Student: The target is a Bacteroidota protein containing an Activator of Hsp90 ATPase homologue 1/2-like C-terminal domain. Its sequence, possibly just one domain, is: MTQIQVTANIQASIQQVWDCWTQAEHVKHWNFASEDWHCPEAQNTLKEGKEFHYTMAAKDGSFSFDFWGTFTQIDPLKNLEITLGDGRRVSVQFVTEGEGVWVKESFEPESQNPEEMQKMGWQMILDNFKKYVESIS

The starting binder is a nanobody, numbered sequentially rather than by an antibody scheme: QVQLQESGGGLVQAGGSLRLSCAASGYTRSSFPIGWYRQAPGKEREFVAAILSNGVIVYADSVKGRFTISRDNAKNTVYLQMNSLKPEDTAVYYCAAQKHPYSLGLYWGQGTQVTVSS

Predicted structure:
Amino acid sequence: MTQIQVTANIQASIQQVWDCWTQAEHVKHWNFASEDWHCPEAQNTLKEGKEFHYTMAAKDGSFSFDFWGTFTQIDPLKNLEITLGDGRRVSVQFVTEGEGVWVKESFEPESQNPEEMQKMGWQMILDNFKKYVESIS
Amino acid sequence: QVQLQESGGGLVQAGGSLRLSCAASGYTRSSFPIGWYRQAPGKEREFVAAILSNGVIVYADSVKGRFTISRDNAKNTVYLQMNSLKPEDTAVYYCAAQKHPYSLGLYWGQGTQVTVSS
């Protein structure tokens, strides 16, 4: 199965990167691609077999949806495996390198939109994550 | 509210050209990818071309070299220049814009008919 990968190098400790990715209060601050959107609610139970649910909403009220999935494997500070509500698999790797952390996010593409469009959108959110984490560290 | 309005469709002979326009409103134009999809009778809607947020342009293989997508940011308008048209390009053409990268849904226009006669 071909997956699309996006990456970012984050200048922060592995513990802070992990906490910002996995704690719902942090997720609300970064989990959107542009200022036209926000994440007003986030909930998760960080355990294998348990779900996360992040509400993604356009600020103008035109659209919202539940981005959700199940944690299928958790290797603390190293790896998350996820199955999304639509069945697509996502893997997030955290690799410490020097004083930074590489976050490598791989996801199965959907078939309606070009892969380059999907990659750019997921990269924008990951870049927003980098920006958030570095702003508080 | 995001709204997309297409124009420029019509009937054209094979080998001819048409230019489609999509006026976008209710949205900051730099915050989302926008492009064109098409649906021929009895077929599923398929991707044609898009301009991504960073200006990168993507084309479906079937239209590369014949179609050109461009954007006029001042008018918040996206264009599809369609050259060397073929009967198989006959379809309803839809302007579409990304809602959210994690969402499968797009904002859609109402569509404009393009008919290419032999």
């Amino acid at each position: 199965m071909t997956q699309i990968q996006v990456t970012a190098n984050i200048q922060a400790s592995i513990q802070q990167v992990w906490d910002c990715w996995t704690q719902a209060e942090h997720v609300k601050h970064w989990n959107f691609a542009s200022e036209d959107w926000h994440c007003p609610e986030a909930q998760n139970t960080l355990k294998e077999g348990k779900e996360f649910h992040y509400t993604m909403a356009a600020k103008d009220g035109s659209f919202s949806f539940d981005f959700w999935g199940t944690f299928t494997q958790i290797d603390p500070l190293k790896n998350l495996e996820i199955t999304l509500g639509d069945g697509r698999r996502v893997s997030v790797q955290f690799v410490t390198e020097g004083e930074g952390v590489w976050v490598k996010e791989s996801f199965e593409p959907e078939s309606q939109n070009p892969e380059e469009m999907q990659k750019m959108g997921w990269q924008m959110i990951l870049d927003n994550f980098k920006k958030y984490v570095e702003s508080i560290s | 509210q995001v709204q997309l309005q297409e124009s420029g469709g019509g009937l054209v002979q094979a080998g001819g050209s048409l230019r489609l326009s999509c006026a976008a409103s209710g949205y900051t134009r730099s915050s989302f990818p926008i492009g064109w999809y098409r649906q021929a009778p009895g077929k599923e809607r398929e991707f044609v071309a898009a301009i991504l947020s960073n200006g990168v342009i993507v084309y479906a293989d079937s239209v590369k070299g014949r179609f050109t997508i461009s954007r006029d940011n001042a008018k918040n308008t996206v264009y599809l220049q369609m050259n060397s048209l073929k009967p198989e390009d006959t379809a309803v053409y839809y302007c579409a814009a990304q809602k959210h990268p994690y969402s499968l849904g797009l904002y859609w226009g109402q569509g404009t008919q393009v008919t290419v006669s032999s």

Where does it sit?

Tutor: Its CDR2 lies against a methionine-rich target helix, while CDR3 reaches a neighbouring aromatic patch bordered by polar loops. Every structure and binding verdict here comes from computation, not measurement. Each trial alters the best design so far, the template, and only improvements carry forward.

Student: True or false: Y102F strengthens binding to the target.

Tutor: False; predicted binding gets much weaker. In CDR3, Tyr102 nestles among the target's Met56, Phe65, Phe67, Trp122 and Ile125. Phenylalanine removes only a hydroxyl, yet this variant cannot be placed reliably, so no contacts explain the loss.

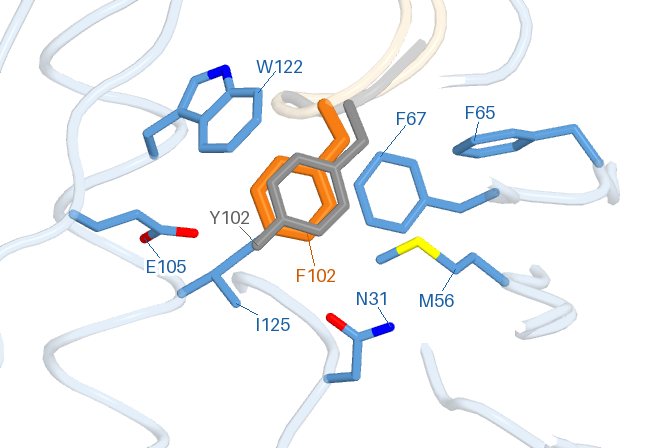
Y102F, with the old side chain gray, the new one orange and target residues blue, including Phe65, Phe67 and Trp122. These views use one predicted model apiece and draw its polar contacts as dashes; the text goes by what most predictions agree on, which may be fewer bonds.

Student: What consequence does H100L have for binding?

Tutor: Modelled binding becomes far weaker. His100 in CDR3 rests against the target's Trp37, Met56 and Phe65, whereas leucine yields no trustworthy arrangement. A compact, polar ring may matter here.

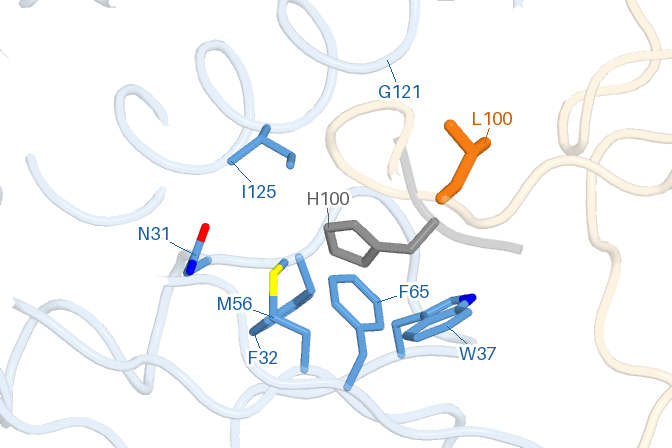
H100L beside target Trp37, Met56 and Phe65.

Student: Can Y27R be regarded as beneficial?

Tutor: No, it is predicted to be inconsequential. Tyr27 in CDR1 grazes the target's Asp36, and arginine forms a salt bridge with it. The cost of taking both charges away from water may cancel their attraction.

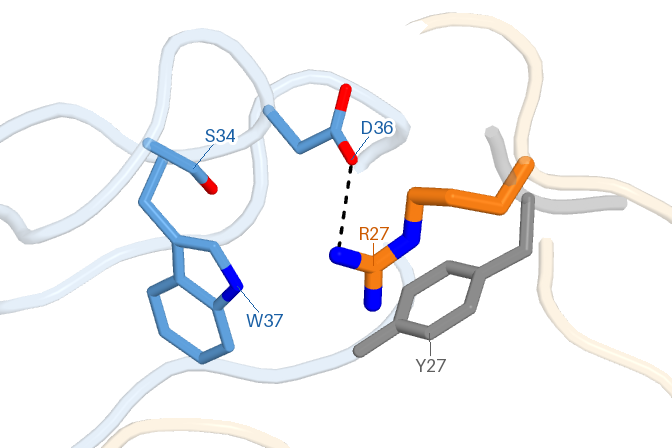
Y27R near target Ser34, Asp36 and Trp37.

Student: Quick sanity check on L104T: gain, loss, or wash?

Tutor: A predicted gain, so L104T enters the template. This CDR3 residue still leans on the target's Glu110, and its backbone now hydrogen-bonds to target Gln112 and Asn113. A smaller, more polar side chain plausibly lets the main chain settle against that polar loop.

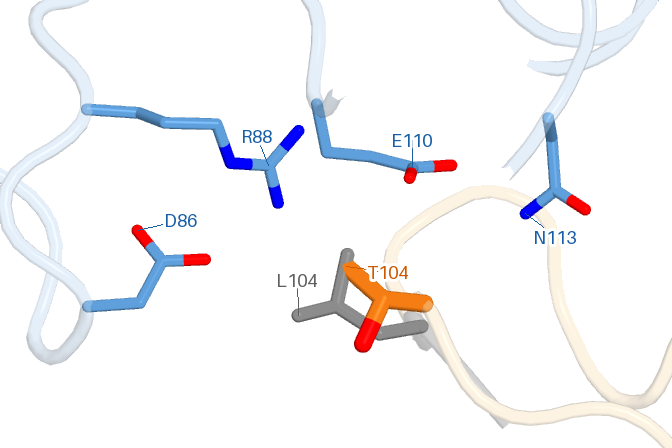
L104T near target Arg88, Glu110 and Asn113.

Student: Your verdict on K99F: a help, a hindrance, or neither?

Tutor: A hindrance, by prediction. Either CDR3 residue touches the target's Trp37 and Phe63 and makes a backbone hydrogen bond to that tryptophan, so the ring finds no new partner. Binder Val58 gains target Pro114, but binder Thr104 loses its bond to target Asn113, which may be the cost.

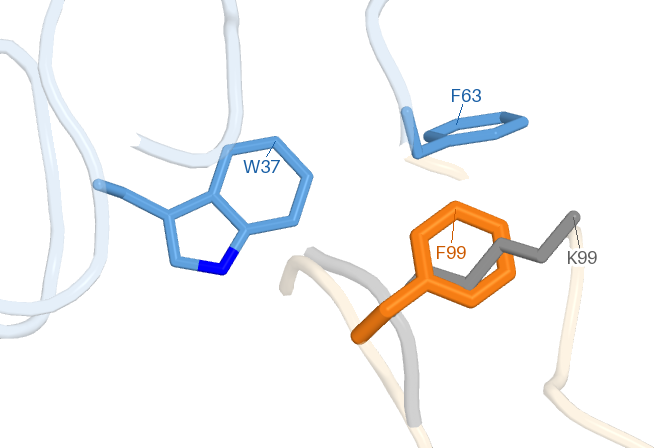
K99F beside target Trp37 and Phe63.

Student: Does V58L together with S103G help or hurt?

Tutor: It hurts predicted binding badly. Leucine in CDR2 meets the target's Glu116 as valine does, while glycine in CDR3 nearly gives up serine's contact with target Phe65. Binder Tyr102 gains a backbone bond to target Arg88, but binder Thr104 loses its backbone bonds. Glycine may loosen the loop, though this trial cannot separate the changes.

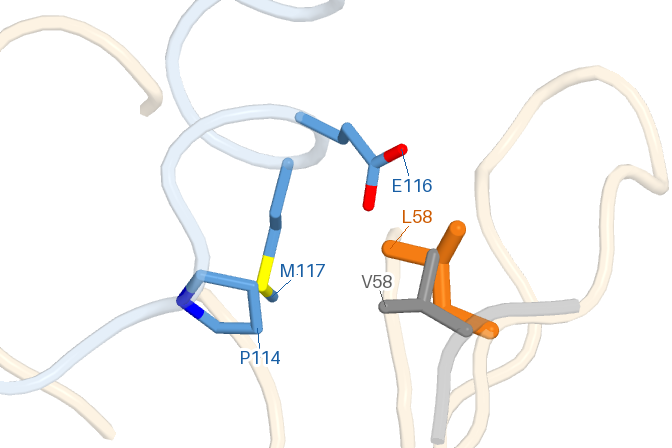
V58L near target Pro114, Glu116 and Met117.

Student: True or false: V58F strengthens binding.

Tutor: False; computed binding gets weaker. The ring keeps target Glu116 and adds Met117, but binder Leu52 leaves that glutamate, and binder Ser53 and Asn54 leave target Met120. The bulk seems to shift CDR2 on the helix.

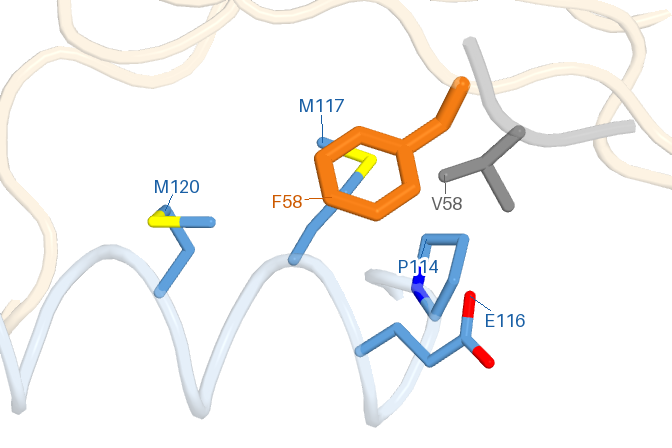
V58F beside target Glu116, Met117 and Met120.

Student: What consequence does H100W have?

Tutor: Predicted binding becomes much weaker. Tryptophan retains histidine's partners and adds the target's Phe32, Ala33 and Ile125. However, hydrogen bonds from binder Thr28 to target Asp36 and from binder Tyr37 to target Asn113 disappear. Accommodating the larger ring probably displaces the nanobody.

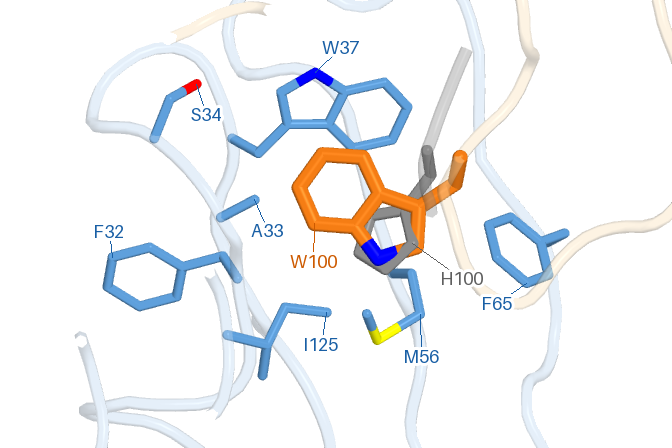
H100W among target Phe32, Trp37, Phe65 and Ile125.

Student: Can H100Y be regarded as beneficial?

Tutor: No, the model finds it highly detrimental. Tyrosine reaches the target's Ile125 and hydrogen-bonds to its Ala33 backbone, but backbone bonds from binder Lys99 to target Trp37 and binder Thr104 to target Gln112 break. With leucine and tryptophan also faring poorly, histidine's size and polarity appear closely matched to this spot.

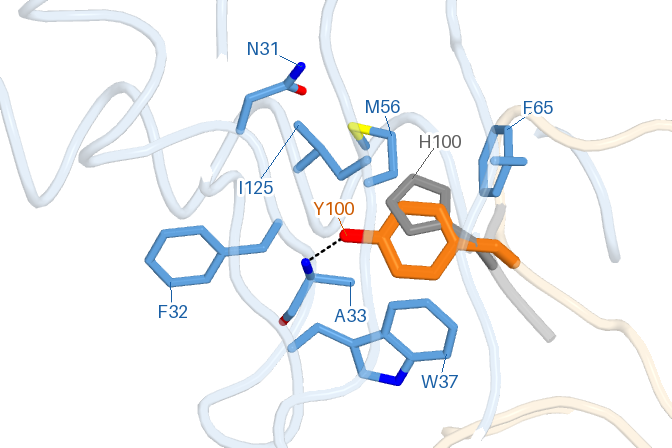
H100Y among target Ala33, Trp37 and Ile125.

Student: L52Y with Y107L: gain, loss, or wash?

Tutor: A large predicted loss. In CDR2, Tyr52 keeps the target's Met117 and Met120 and bonds to the former's backbone, but lets go of target Glu116. In CDR3, Leu107 forfeits tyrosine's hydrogen bond to target Ser62. Framework contacts rearrange too, and neither change can be blamed alone.

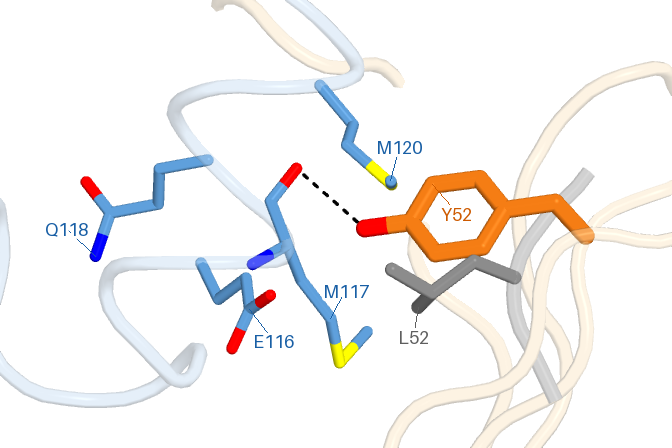
L52Y beside target Glu116, Met117 and Met120.

Student: Is S53F a help, a hindrance, or neither?

Tutor: Neither, really, in the prediction. Serine and phenylalanine at this CDR2 position both touch the target's Met120 and Met124. Methionine generally suits aromatic rings, but here the extra bulk seems merely tolerated.

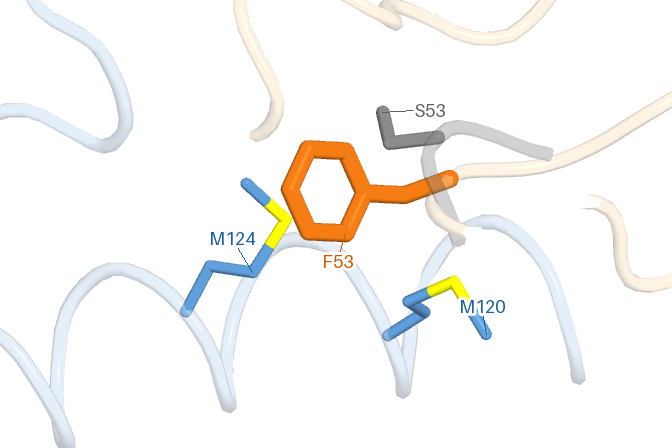
S53F beside target Met120 and Met124.

Student: Does Y102K help or hurt?

Tutor: Neither; expected binding is about the same. Lysine loses the target's Met56 and Phe65, but still lies along its Phe67, Trp122 and Ile125 and forms a salt bridge with its Glu105. That pairing, and another between binder Arg29 and target Asp60, may offset the lost packing.

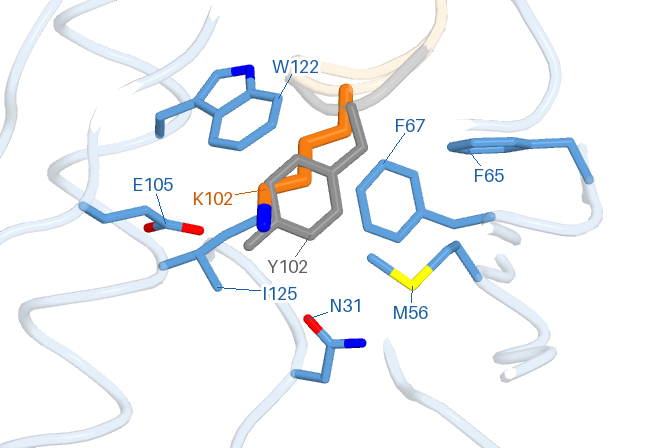
Y102K among target Phe67, Glu105 and Trp122.

Student: True or false: V56T with S103N strengthens binding.

Tutor: True, predicted binding improves, and both join L104T in the template. In CDR2, Thr56 brushes the target's Met120, where valine has no lasting contact. In CDR3, Asn103 keeps target Phe65 and adds Phe63. Its longer reach may help, but the trial isolates neither change.

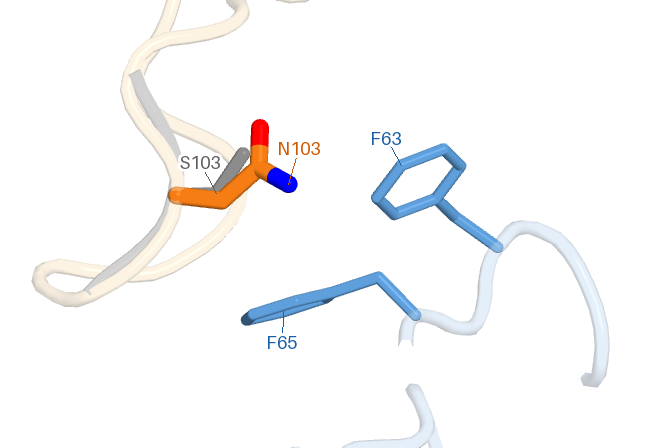
S103N beside target Phe63 and Phe65.

Student: What consequence does P33A have?

Tutor: Modelled binding becomes stronger, and the template takes P33A. Alanine largely surrenders proline's contact with target Met117, and some contacts elsewhere go too. Yet the surrounding CDR1 engages: its Tyr27 meets target Asp60, its Phe32 meets target Gly121, and its Ser30 makes a backbone hydrogen bond to target Trp37. Removing proline's constraint may let the loop reseat.

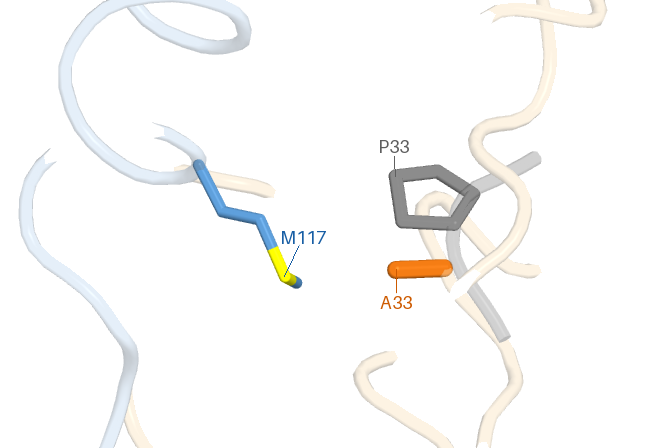
P33A beside target Met117.

Student: Can F32L in the binder be regarded as beneficial?

Tutor: No, it is predicted to be detrimental. This CDR1 ring spans the target's Gly121 and Met124, while leucine keeps only Met124. Glycine leaves an open patch on a helix, which a flat ring probably covers better.

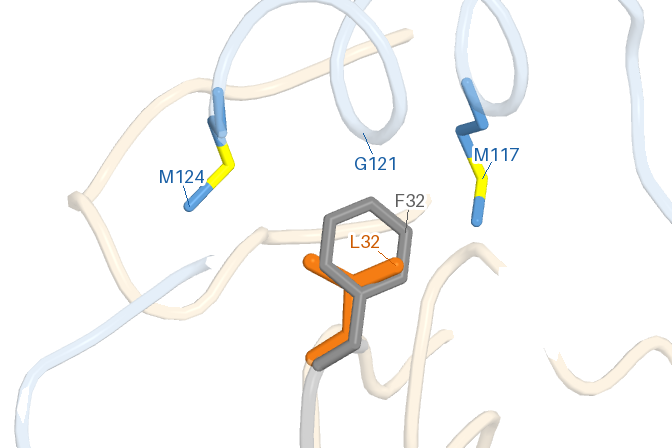
F32L near target Met117, Gly121 and Met124.

Student: Quick check on F32D with P101D: gain, loss, or wash?

Tutor: A large computed loss, with no dependable structure for the complex. In the template, binder Phe32 covers target Gly121 and Met124, and CDR3's Pro101 meets target Ala33 and Gly121. Burying charges on this nonpolar surface is probably costly, though either change could be responsible.

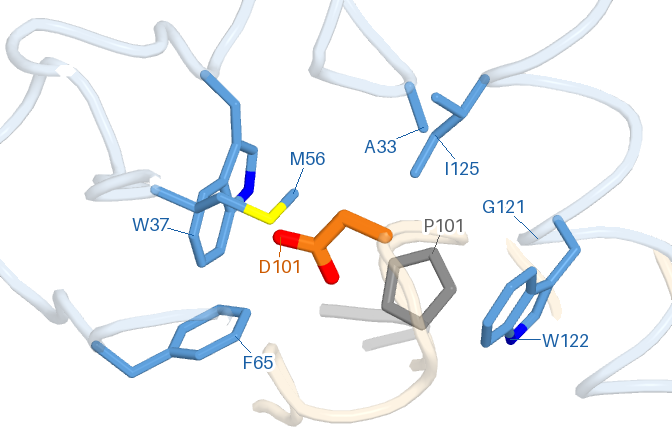
P101D among target Ala33, Trp37, Gly121 and Ile125.

Student: Your verdict on Y102F in the current template: a help, a hindrance, or neither?

Tutor: Neither; predicted binding barely moves, so tyrosine stays. Phenylalanine keeps the same target partners: Met56, Phe65, Phe67, Trp122 and Ile125. The hydroxyl looks dispensable here, despite the first trial. Perhaps the intervening changes steady the interface, or the earlier result reflects uncertainty in the prediction.

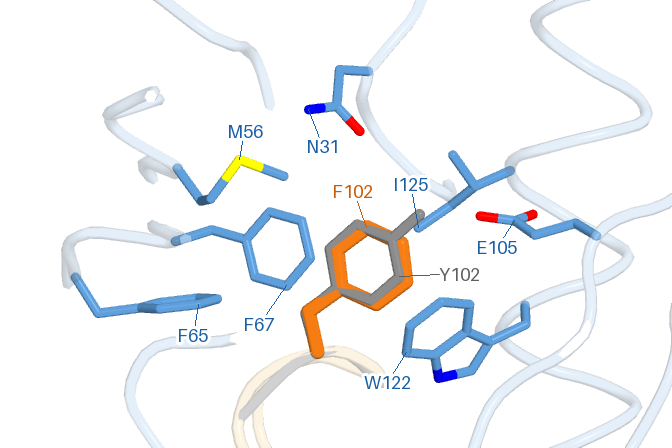
Y102F among target Met56, Phe65, Phe67 and Trp122.

Student: Which design is best overall?

Tutor: The one carrying P33A, V56T, S103N and L104T. It is predicted to bind far better than the start, with a confidently modelled interface: QVQLQESGGGLVQAGGSLRLSCAASGYTRSSFAIGWYRQAPGKEREFVAAILSNGTIVYADSVKGRFTISRDNAKNTVYLQMNSLKPEDTAVYYCAAQKHPYNTGLYWGQGTQVTVSS

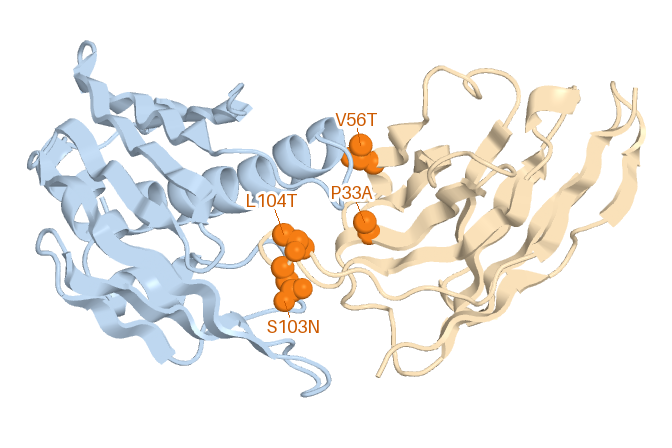
The final complex, with the target pale blue, the binder pale orange and side chains that differ from the start as orange spheres.

Student: What does this target want from a binder?

Tutor: The predictions favor a CDR3 fitted closely to the target's Trp37, Phe63, Phe65 and Trp122. On the binder, that means keeping Lys99, Pro101 and especially His100. Position 102 suits an aromatic ring, with tyrosine the safer choice, although lysine reaching target Glu105 is tolerated. Small, polar Thr104 suits the target loop around Asn113, and binder Asn103 and Thr56 are favored as a pair.

Along the target helix, the predictions favor a binder with a ring at 32, alanine over proline at 33, and modest hydrophobic side chains, Leu52 and Val58, against the methionines. They argue against replacing His100 or enlarging Val58 and, less certainly because the changes come paired, against glycine at 103 or aspartates at 32 and 101. An added contact is not enough for a predicted gain, particularly when it disturbs others.